# Designing a minibinder against a stress-response A/B barrel protein

The target was the stress-response A/B barrel domain-containing protein from Hydnomerulius pinastri MD-312.

Target sequence: MASPTHALPPIIAMPIHHTVLLKLKQGVSLADIEKVKSSLFSLPSKIPAFTSAKAGKTIPHALDHGFDTGVIFEFKDEDALMNGYMPHKAHTDYAEETAQYIEGQSCIQPTST

Starting binder sequence: MKFRISMPLYVNHNGGKVALELLAEVPASLNDDEIRRKLYRAIEPHLRFIAKKYNFSKKEVAEIRKRYYDHAEAVVAAIRELKEILANQ

This is the structural model for those sequences.
């Protein structure tokens, strides 16, 4: 009778919630702010790595500190985020096109460790 | 579980553009006040370092401090929302 001594649990991929808080420069027009937000929120439709787009949610406390939007992007696992999303042309094009408007941002994501 | 945080800021200084970035991790077990305190504690030595590295004036450091503190407060709020989302999975 064989004793199982090293039964490893199955690897269960947990979704990665990649949160971006975006602050635009002073003096950027409302129209340009909306253009940047629309471009950001369109990324899930262009990039296969997304499992869902929980986008467009304004985090109220962030608005109290002058942030223009907060978005939560969901990915199947860390590989989808780091290799499917981050280097994707649609994402890098977005970043390049919007860089002139951005004062700063904060990115938050859970990690397994 | 931890939350990995990146705070890139862009600053005009001496006619050039300086890209600053603070990196931090906070355990998911921390409450809002503990996260805030940890972020503030990470910000202050970072400010001292960049002030020396780039020769920022006291006024410039104060302005950058305010921007980082605003980011930290927004991050605390965002982590609260993320915790709620994760708790419902």
């Amino acid at each position: 009778m064989a004793s199982p001594t090293h039964a490893l649990p199955p690897i269960i991929a947990m979704p990665i919630h990649h949160t971006v808080l975006l602050k635009l420069k002073q003096g950027v027009s409302l129209a340009d702010i909306e253009k940047v937000k629309s471009s950001l929120f369109s990324l899930p439709s262009k990039i296969p790595a997304f499992t869902s787009a929980k986008a467009g949610k304004t985090i109220p406390h962030a608005l109290d500190h002058g942030f223009d939007t907060g978005v939560i992007f969901e990915f199947k696992d860390e590989d989808a985020l780091m290799n499917g999303y981050m280097p994707h042309k649609a994402h890098t094009d977005y970043a390049e096109e919007t860089a002139q408007y951005i004062e700063g941002q904060s990115c938050i994501q859970p990690t397994s460790t | 579980m931890k939350f990995r945080i990146s705070m890139p800021l862009y600053v005009n200084h001496n006619g050039g553009k300086v890209a600053l970035e603070l990196l931090a991790e906070v355990p998911a077990s921390l409450n809002d006040d503990e996260i805030r305190r940890k972020l503030y504690r990470a910000i202050e030595p970072h400010l001292r370092f960049i002030a020396k590295k780039y020769n920022f004036s006291k006024k410039e450091v104060a302005e950058i401090r305010k921007r980082y503190y605003d980011h930290a407060e927004a991050v605390v709020a965002a982590i609260r929302e993320l915790k709620e989302i994760l708790a419902n999975q």

Binding was never measured; every structure and outcome here came from computational prediction.

## 1. Glu73 to Asn

With Glu73 changed to Asn, the binder was predicted to hold the target more tightly. This position, in the binder's second helix, lay against target His65 both before and after the negative charge was removed, so the contacts did not explain the gain. The variant became the template, the best design so far and the basis for the next substitution.

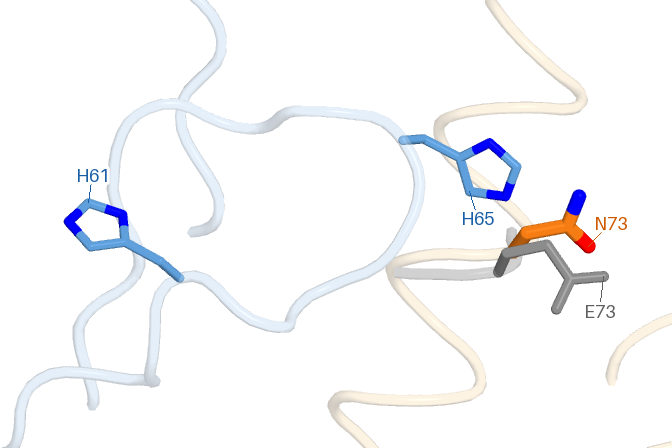
Binder Glu73 to Asn near target His61 and His65, with the old side chain gray, the new one orange and target residues blue. These views use one predicted model apiece and draw its polar contacts as dashes; the discussion ignores those that don't recur across predictions.

## 2. Phe3 to Met

Phe3 to Met left predicted binding essentially where it was. In the binder's first strand, either side chain rested on target Ile108 and Pro110, suggesting that this nonpolar patch did not require an aromatic ring. The template kept Phe3.

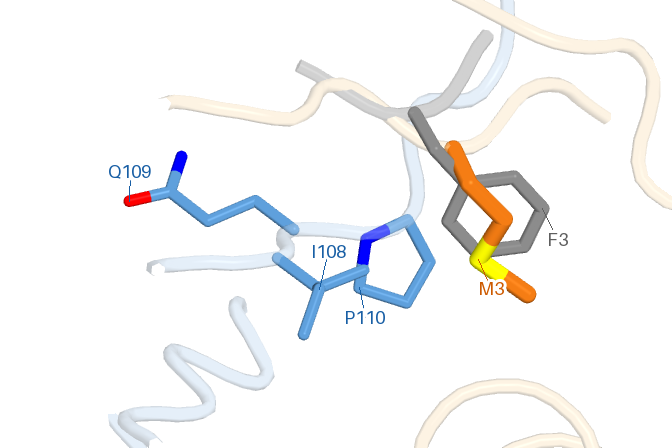
Binder Phe3 to Met beside target Ile108, Gln109 and Pro110.

## 3. Met1 to Leu and His71 to Tyr

When Met1 to Leu and His71 to Tyr were made together, predicted binding fell sharply. Binder Met1 had touched target Pro110, while His71, in the second helix, had nestled against target Phe67, Gly104 and Gln105 and hydrogen-bonded to Ser106. The variant could not be placed reliably on the target, and this pair alone could not show which substitution was responsible. Neither was kept.

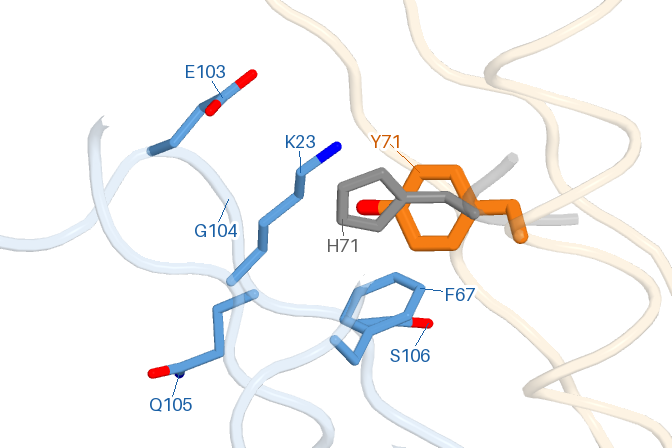
Binder His71 to Tyr among target Lys23, Phe67 and Glu103 through Ser106.

## 4. Asp70 to Val and Ile85 to Gln

Set against the template, Asp70 to Val with Ile85 to Gln came out behind in predicted binding. In the second helix, binder Asp70 had leaned on target His65, whereas valine only grazed His65 and Phe67. Binder Ile85 had packed against target Lys57, whereas glutamine only brushed Lys57 and Ile72. Binder Glu81 also lost its salt bridge to target Lys57. Looser packing at either site may have mattered, and both substitutions were dropped.

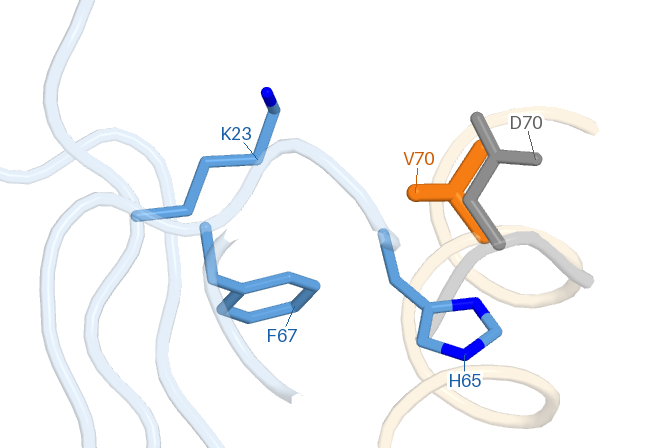
Binder Asp70 to Val near target Lys23, His65 and Phe67.

## 5. Ile85 to Ala

Introducing Ile85 to Ala greatly lowered predicted affinity. Isoleucine had lain against target Lys57; with alanine, no dependable bound arrangement emerged. Lysine has a long hydrocarbon stem that a bulky nonpolar neighbor can cover, and alanine was probably too short to do so. Ile85 stayed.

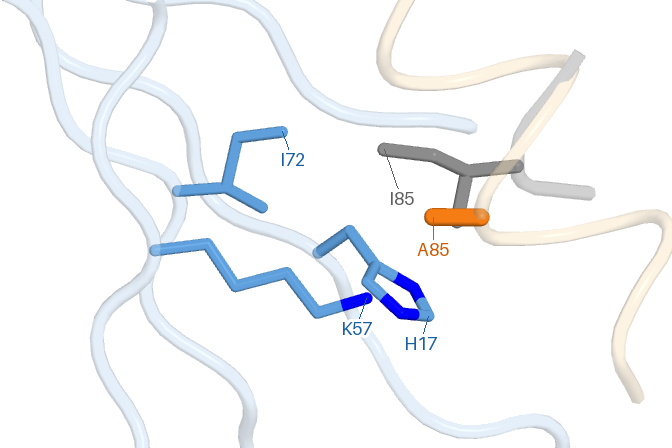
Binder Ile85 to Ala near target His17, Lys57 and Ile72.

## 6. Glu44 to Tyr

With Glu44 changed to Tyr, the binder was expected to bind about as before. Neither residue, in the first helix, made lasting contact with the target. New contacts elsewhere, from binder Ala77 to target His61 and binder Leu82 to target His17, brought no evident benefit, and the template was unchanged.

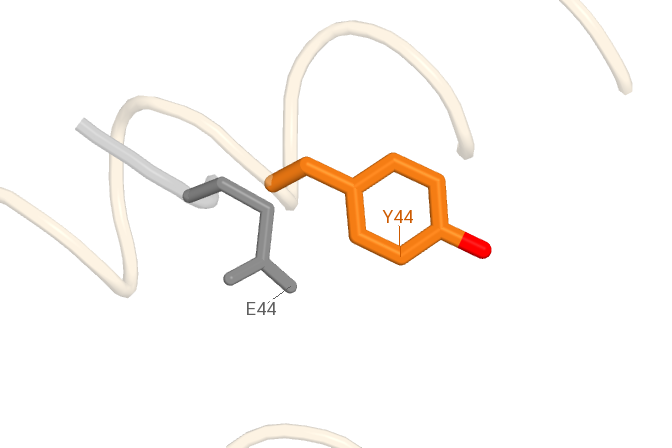
Binder Glu44 to Tyr, with no target residue close enough to draw.

## 7. Ala74 to Thr

Ala74 to Thr pushed predicted binding steeply downward. Alanine, in the second helix, had sat against target Phe67, and the threonine variant had no trustworthy placement. Threonine is larger, polar and branched near the backbone, so it may have crowded a close fit or destabilized the helix. Ala74 was retained.

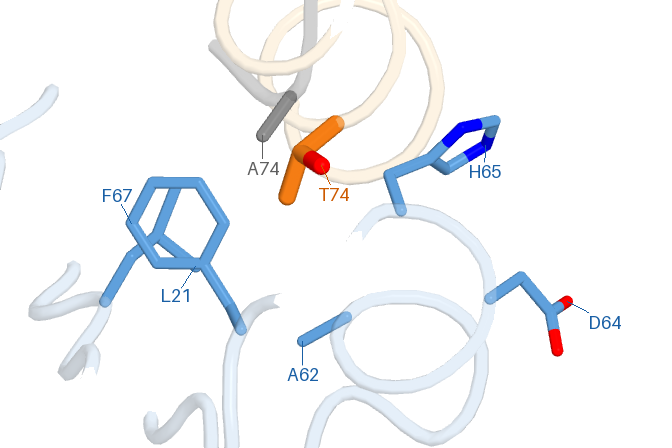
Binder Ala74 to Thr among target Leu21, Ala62, Asp64, His65 and Phe67.

## 8. His71 to Tyr

When His71 to Tyr was made alone, modelled binding dropped severely. The complex again became uncertain, so this substitution was sufficient to reproduce the loss in variant 3. Histidine had combined packing against target Phe67 with a hydrogen bond to target Ser106, and the longer tyrosine probably could not do both in that space. The template kept His71.

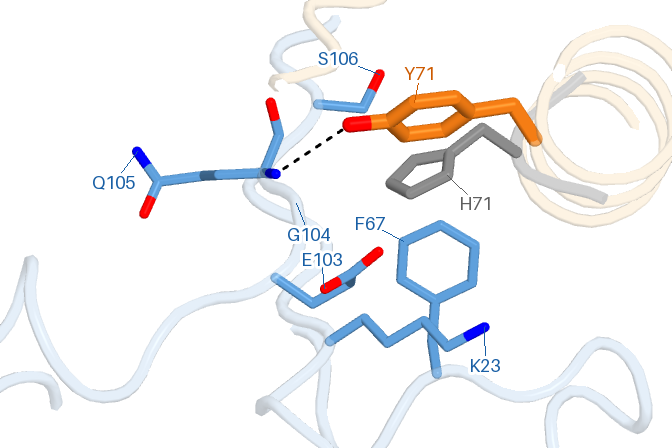
Binder His71 to Tyr beside target Lys23, Phe67 and Glu103 through Ser106.

## 9. Met7 to Ile and Tyr10 to Asn

Compared with the template, Met7 to Ile with Tyr10 to Asn had the advantage in predicted binding. Both lay in the first strand. Binder residue 7 only skimmed target Gln105 and Ser106 in either form. Binder Tyr10 had packed against target Ile102 and Gly104 and made a backbone hydrogen bond with Glu103, while Asn10 held no persistent contact.

Elsewhere, binder Asp70 gained a salt bridge to target Lys23, and binder Glu81 gained packing with target Ile59 and a hydrogen bond to His61. Losses included the backbone bond between binder Pro8 and target Gln105. The second helix may have settled more favorably, but neither substitution could be credited alone. Both entered the template.

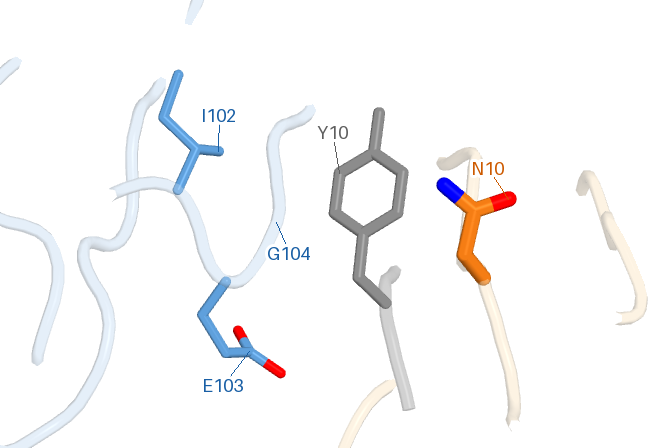
Binder Tyr10 to Asn beside target Ile102, Glu103 and Gly104.

## 10. Leu82 to Ala

Introducing Leu82 to Ala cut computed affinity drastically. Leucine had reached from the second helix to target Ile72 and Ile108, and without it the binder's position on the target was unresolved. Shortening the side chain likely left a gap in this hydrophobic cluster. Leu82 stayed.

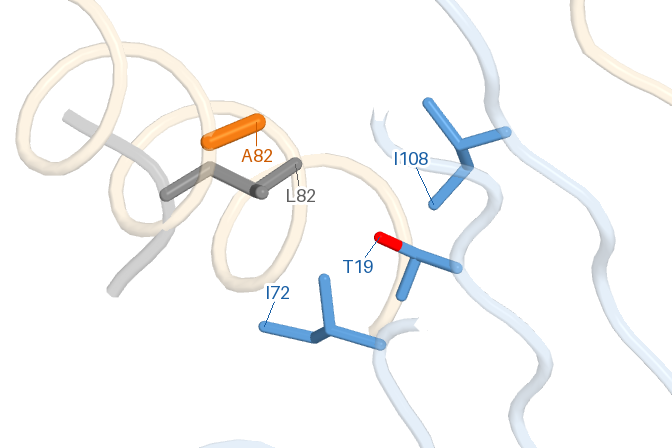
Binder Leu82 to Ala near target Thr19, Ile72 and Ile108.

## 11. Asn73 to Glu

With Asn73 changed back to Glu, the binder was predicted to bind much as the template did. Both residues again lay against target His65. The tie suggested that asparagine's earlier advantage depended on the surrounding sequence or was not robust. Asn73 remained in the template.

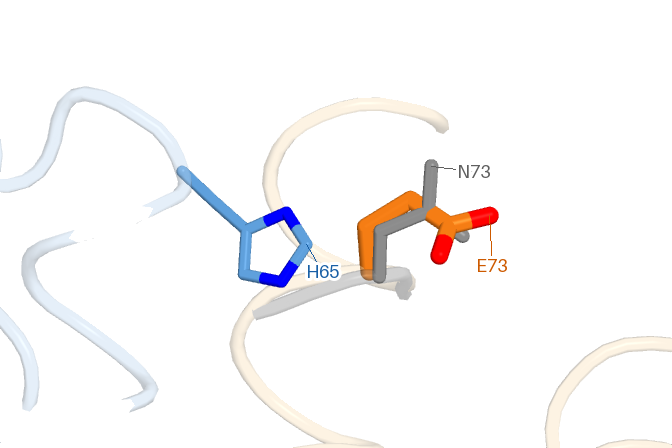
Binder Asn73 to Glu beside target His65.

## 12. Pro8 to Lys

Pro8 to Lys moved predicted binding upward. In the template, this first-strand proline had only rested against target Gln105, whereas lysine formed a backbone hydrogen bond with it. Binder Asn10 also gained hydrogen bonds to the backbone of target Ile102 and Glu103.

Proline lacks a backbone NH and fits poorly in a regular strand. Removing it plausibly improved pairing with the target's strand, although a role for lysine's charge was not tested separately. This variant became the template.

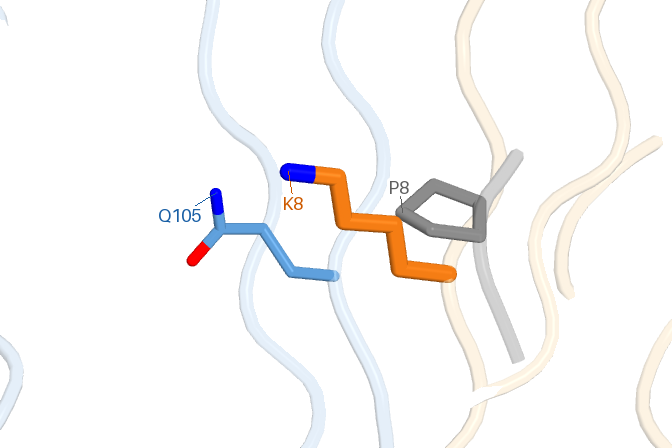
Binder Pro8 to Lys beside target Gln105.

## 13. Ser6 to Asn

When Ser6 to Asn was made, predicted binding stayed put. This first-strand position bonded to target Cys107 through backbone atoms, which either residue could supply. The template kept Ser6.

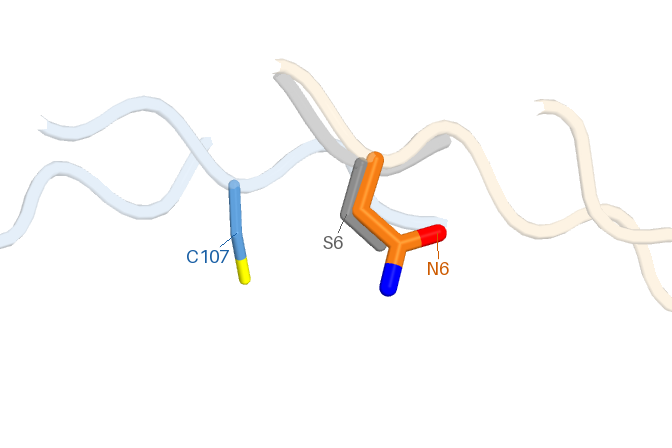
Binder Ser6 to Asn beside target Cys107.

## 14. Ser6 to Asn and Glu84 to Val

Ser6 to Asn with Glu84 to Val roughly tied the template in computed binding. The backbone bond to target Cys107 persisted, and binder position 84, though in the second helix, had no stable target contact with either side chain. Neither substitution was carried forward.

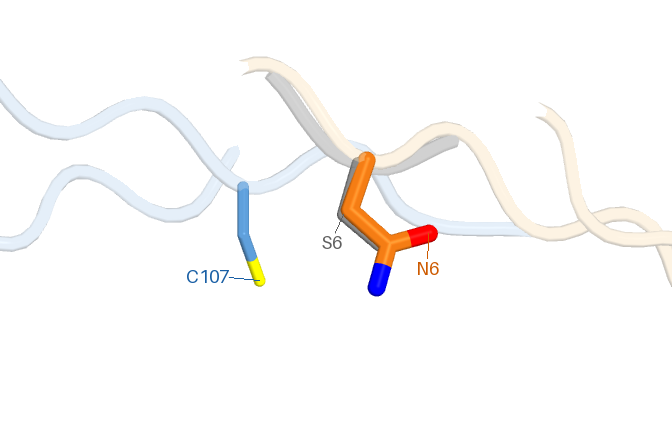
Binder Ser6 to Asn near target Cys107.

## 15. Lys38 to Ala

Introducing Lys38 to Ala left predicted affinity about level. This first-helix position made no sustained target contact before or after, so its charge apparently contributed little. Binder Asp70 lost its salt bridge to target Lys23, suggesting that the bridge was not essential. The template stood.

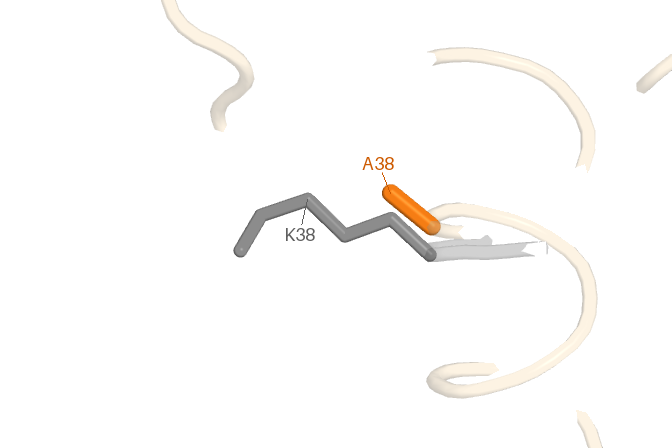
Binder Lys38 to Ala, with no target residue near enough to show.

## 16. Ala77 to Gly

With Ala77 changed to Gly, the modelled binder held the target about as well as before. Neither residue consistently touched the target. Glycine tends to destabilize helices, but the second helix seemed to tolerate it here. Ala77 was kept.

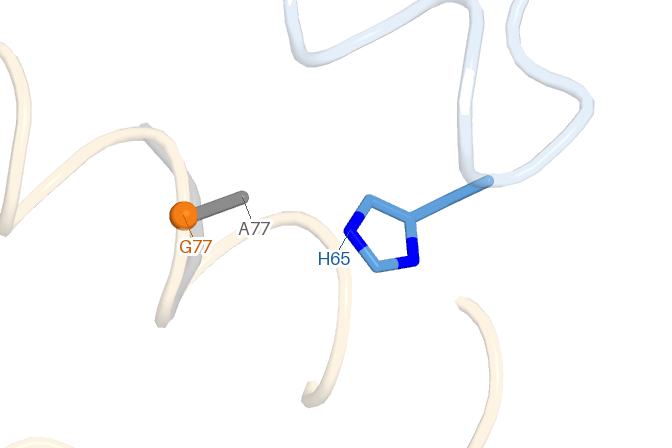
Binder Ala77 to Gly near target His65.

## 17. Ser6 to Asn and Ala19 to Lys

Ser6 to Asn with Ala19 to Lys moved predicted binding in neither direction. Binder Asn6 preserved the backbone bond to target Cys107, and binder position 19, in the second strand, had no regular target partner as alanine or lysine. The template was unchanged.

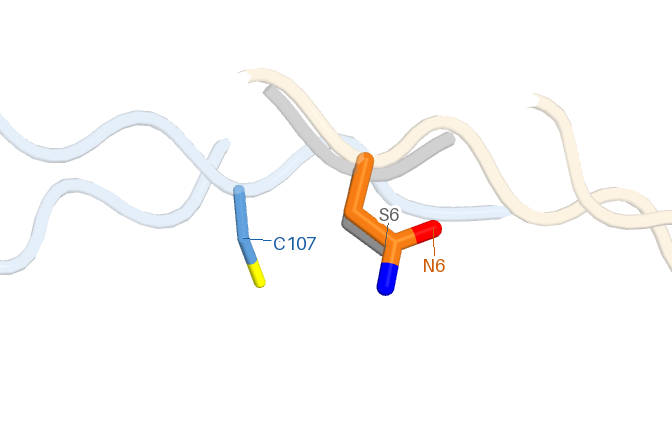
Binder Ser6 to Asn alongside target Cys107.

## 18. Arg67 to Met

When Arg67 to Met was made, predicted binding held steady. From the second helix, arginine had packed against target Glu103, formed a salt bridge with it and hydrogen-bonded to its backbone. Methionine kept only the packing, and binder His71 also lost its hydrogen bond to that glutamate. These polar interactions may have gained little over contact with water, or new packing by binder Ala74 and Ile85 may have compensated. Arg67 stayed.

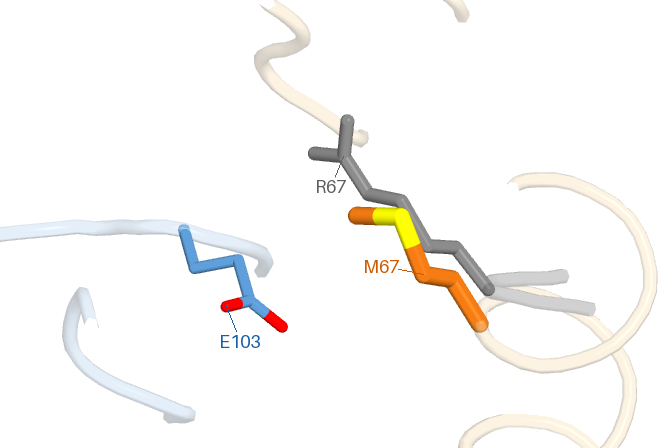
Binder Arg67 to Met beside target Glu103.

## What this target wants from a binder

The best design was variant 12, carrying Met7 to Ile, Pro8 to Lys, Tyr10 to Asn and Glu73 to Asn. It was predicted to bind far better than the starting binder, with a confidently modelled interface.

Final binder sequence: MKFRISIKLNVNHNGGKVALELLAEVPASLNDDEIRRKLYRAIEPHLRFIAKKYNFSKKEVAEIRKRYYDHANAVVAAIRELKEILANQ

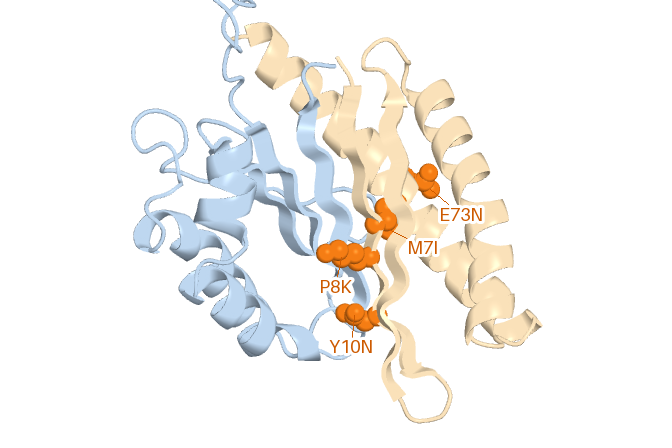
The final complex, with the target pale blue, the binder pale orange and side chains that differ from the start as orange spheres.

The predictions favored a first binder strand whose backbone paired with the target between Glu103 and Thr111. Binder positions 3 and 5 placed nonpolar side chains on target Ile108, with Phe or Met serving at 3. Binder position 6 accepted Ser or Asn, position 8 did better with Lys than Pro, and Ile7 and Asn10 were favored as a pair.

In the binder's second helix, the predictions favored histidine at 71, beside target Phe67 and Ser106, and a small alanine at 74, also against Phe67. They called for bulky hydrophobic residues farther along: Leu82 on target Ile72 and Ile108, and Ile85, even though its contacts varied between models. The clearest substitutions to avoid were tyrosine at 71, threonine at 74 and alanine at 82 or 85. The salt bridges from binder Arg67 and Asp70 each appeared dispensable, and the substitutions tried at binder positions 19, 38, 44, 77 and 84 offered no predicted gain.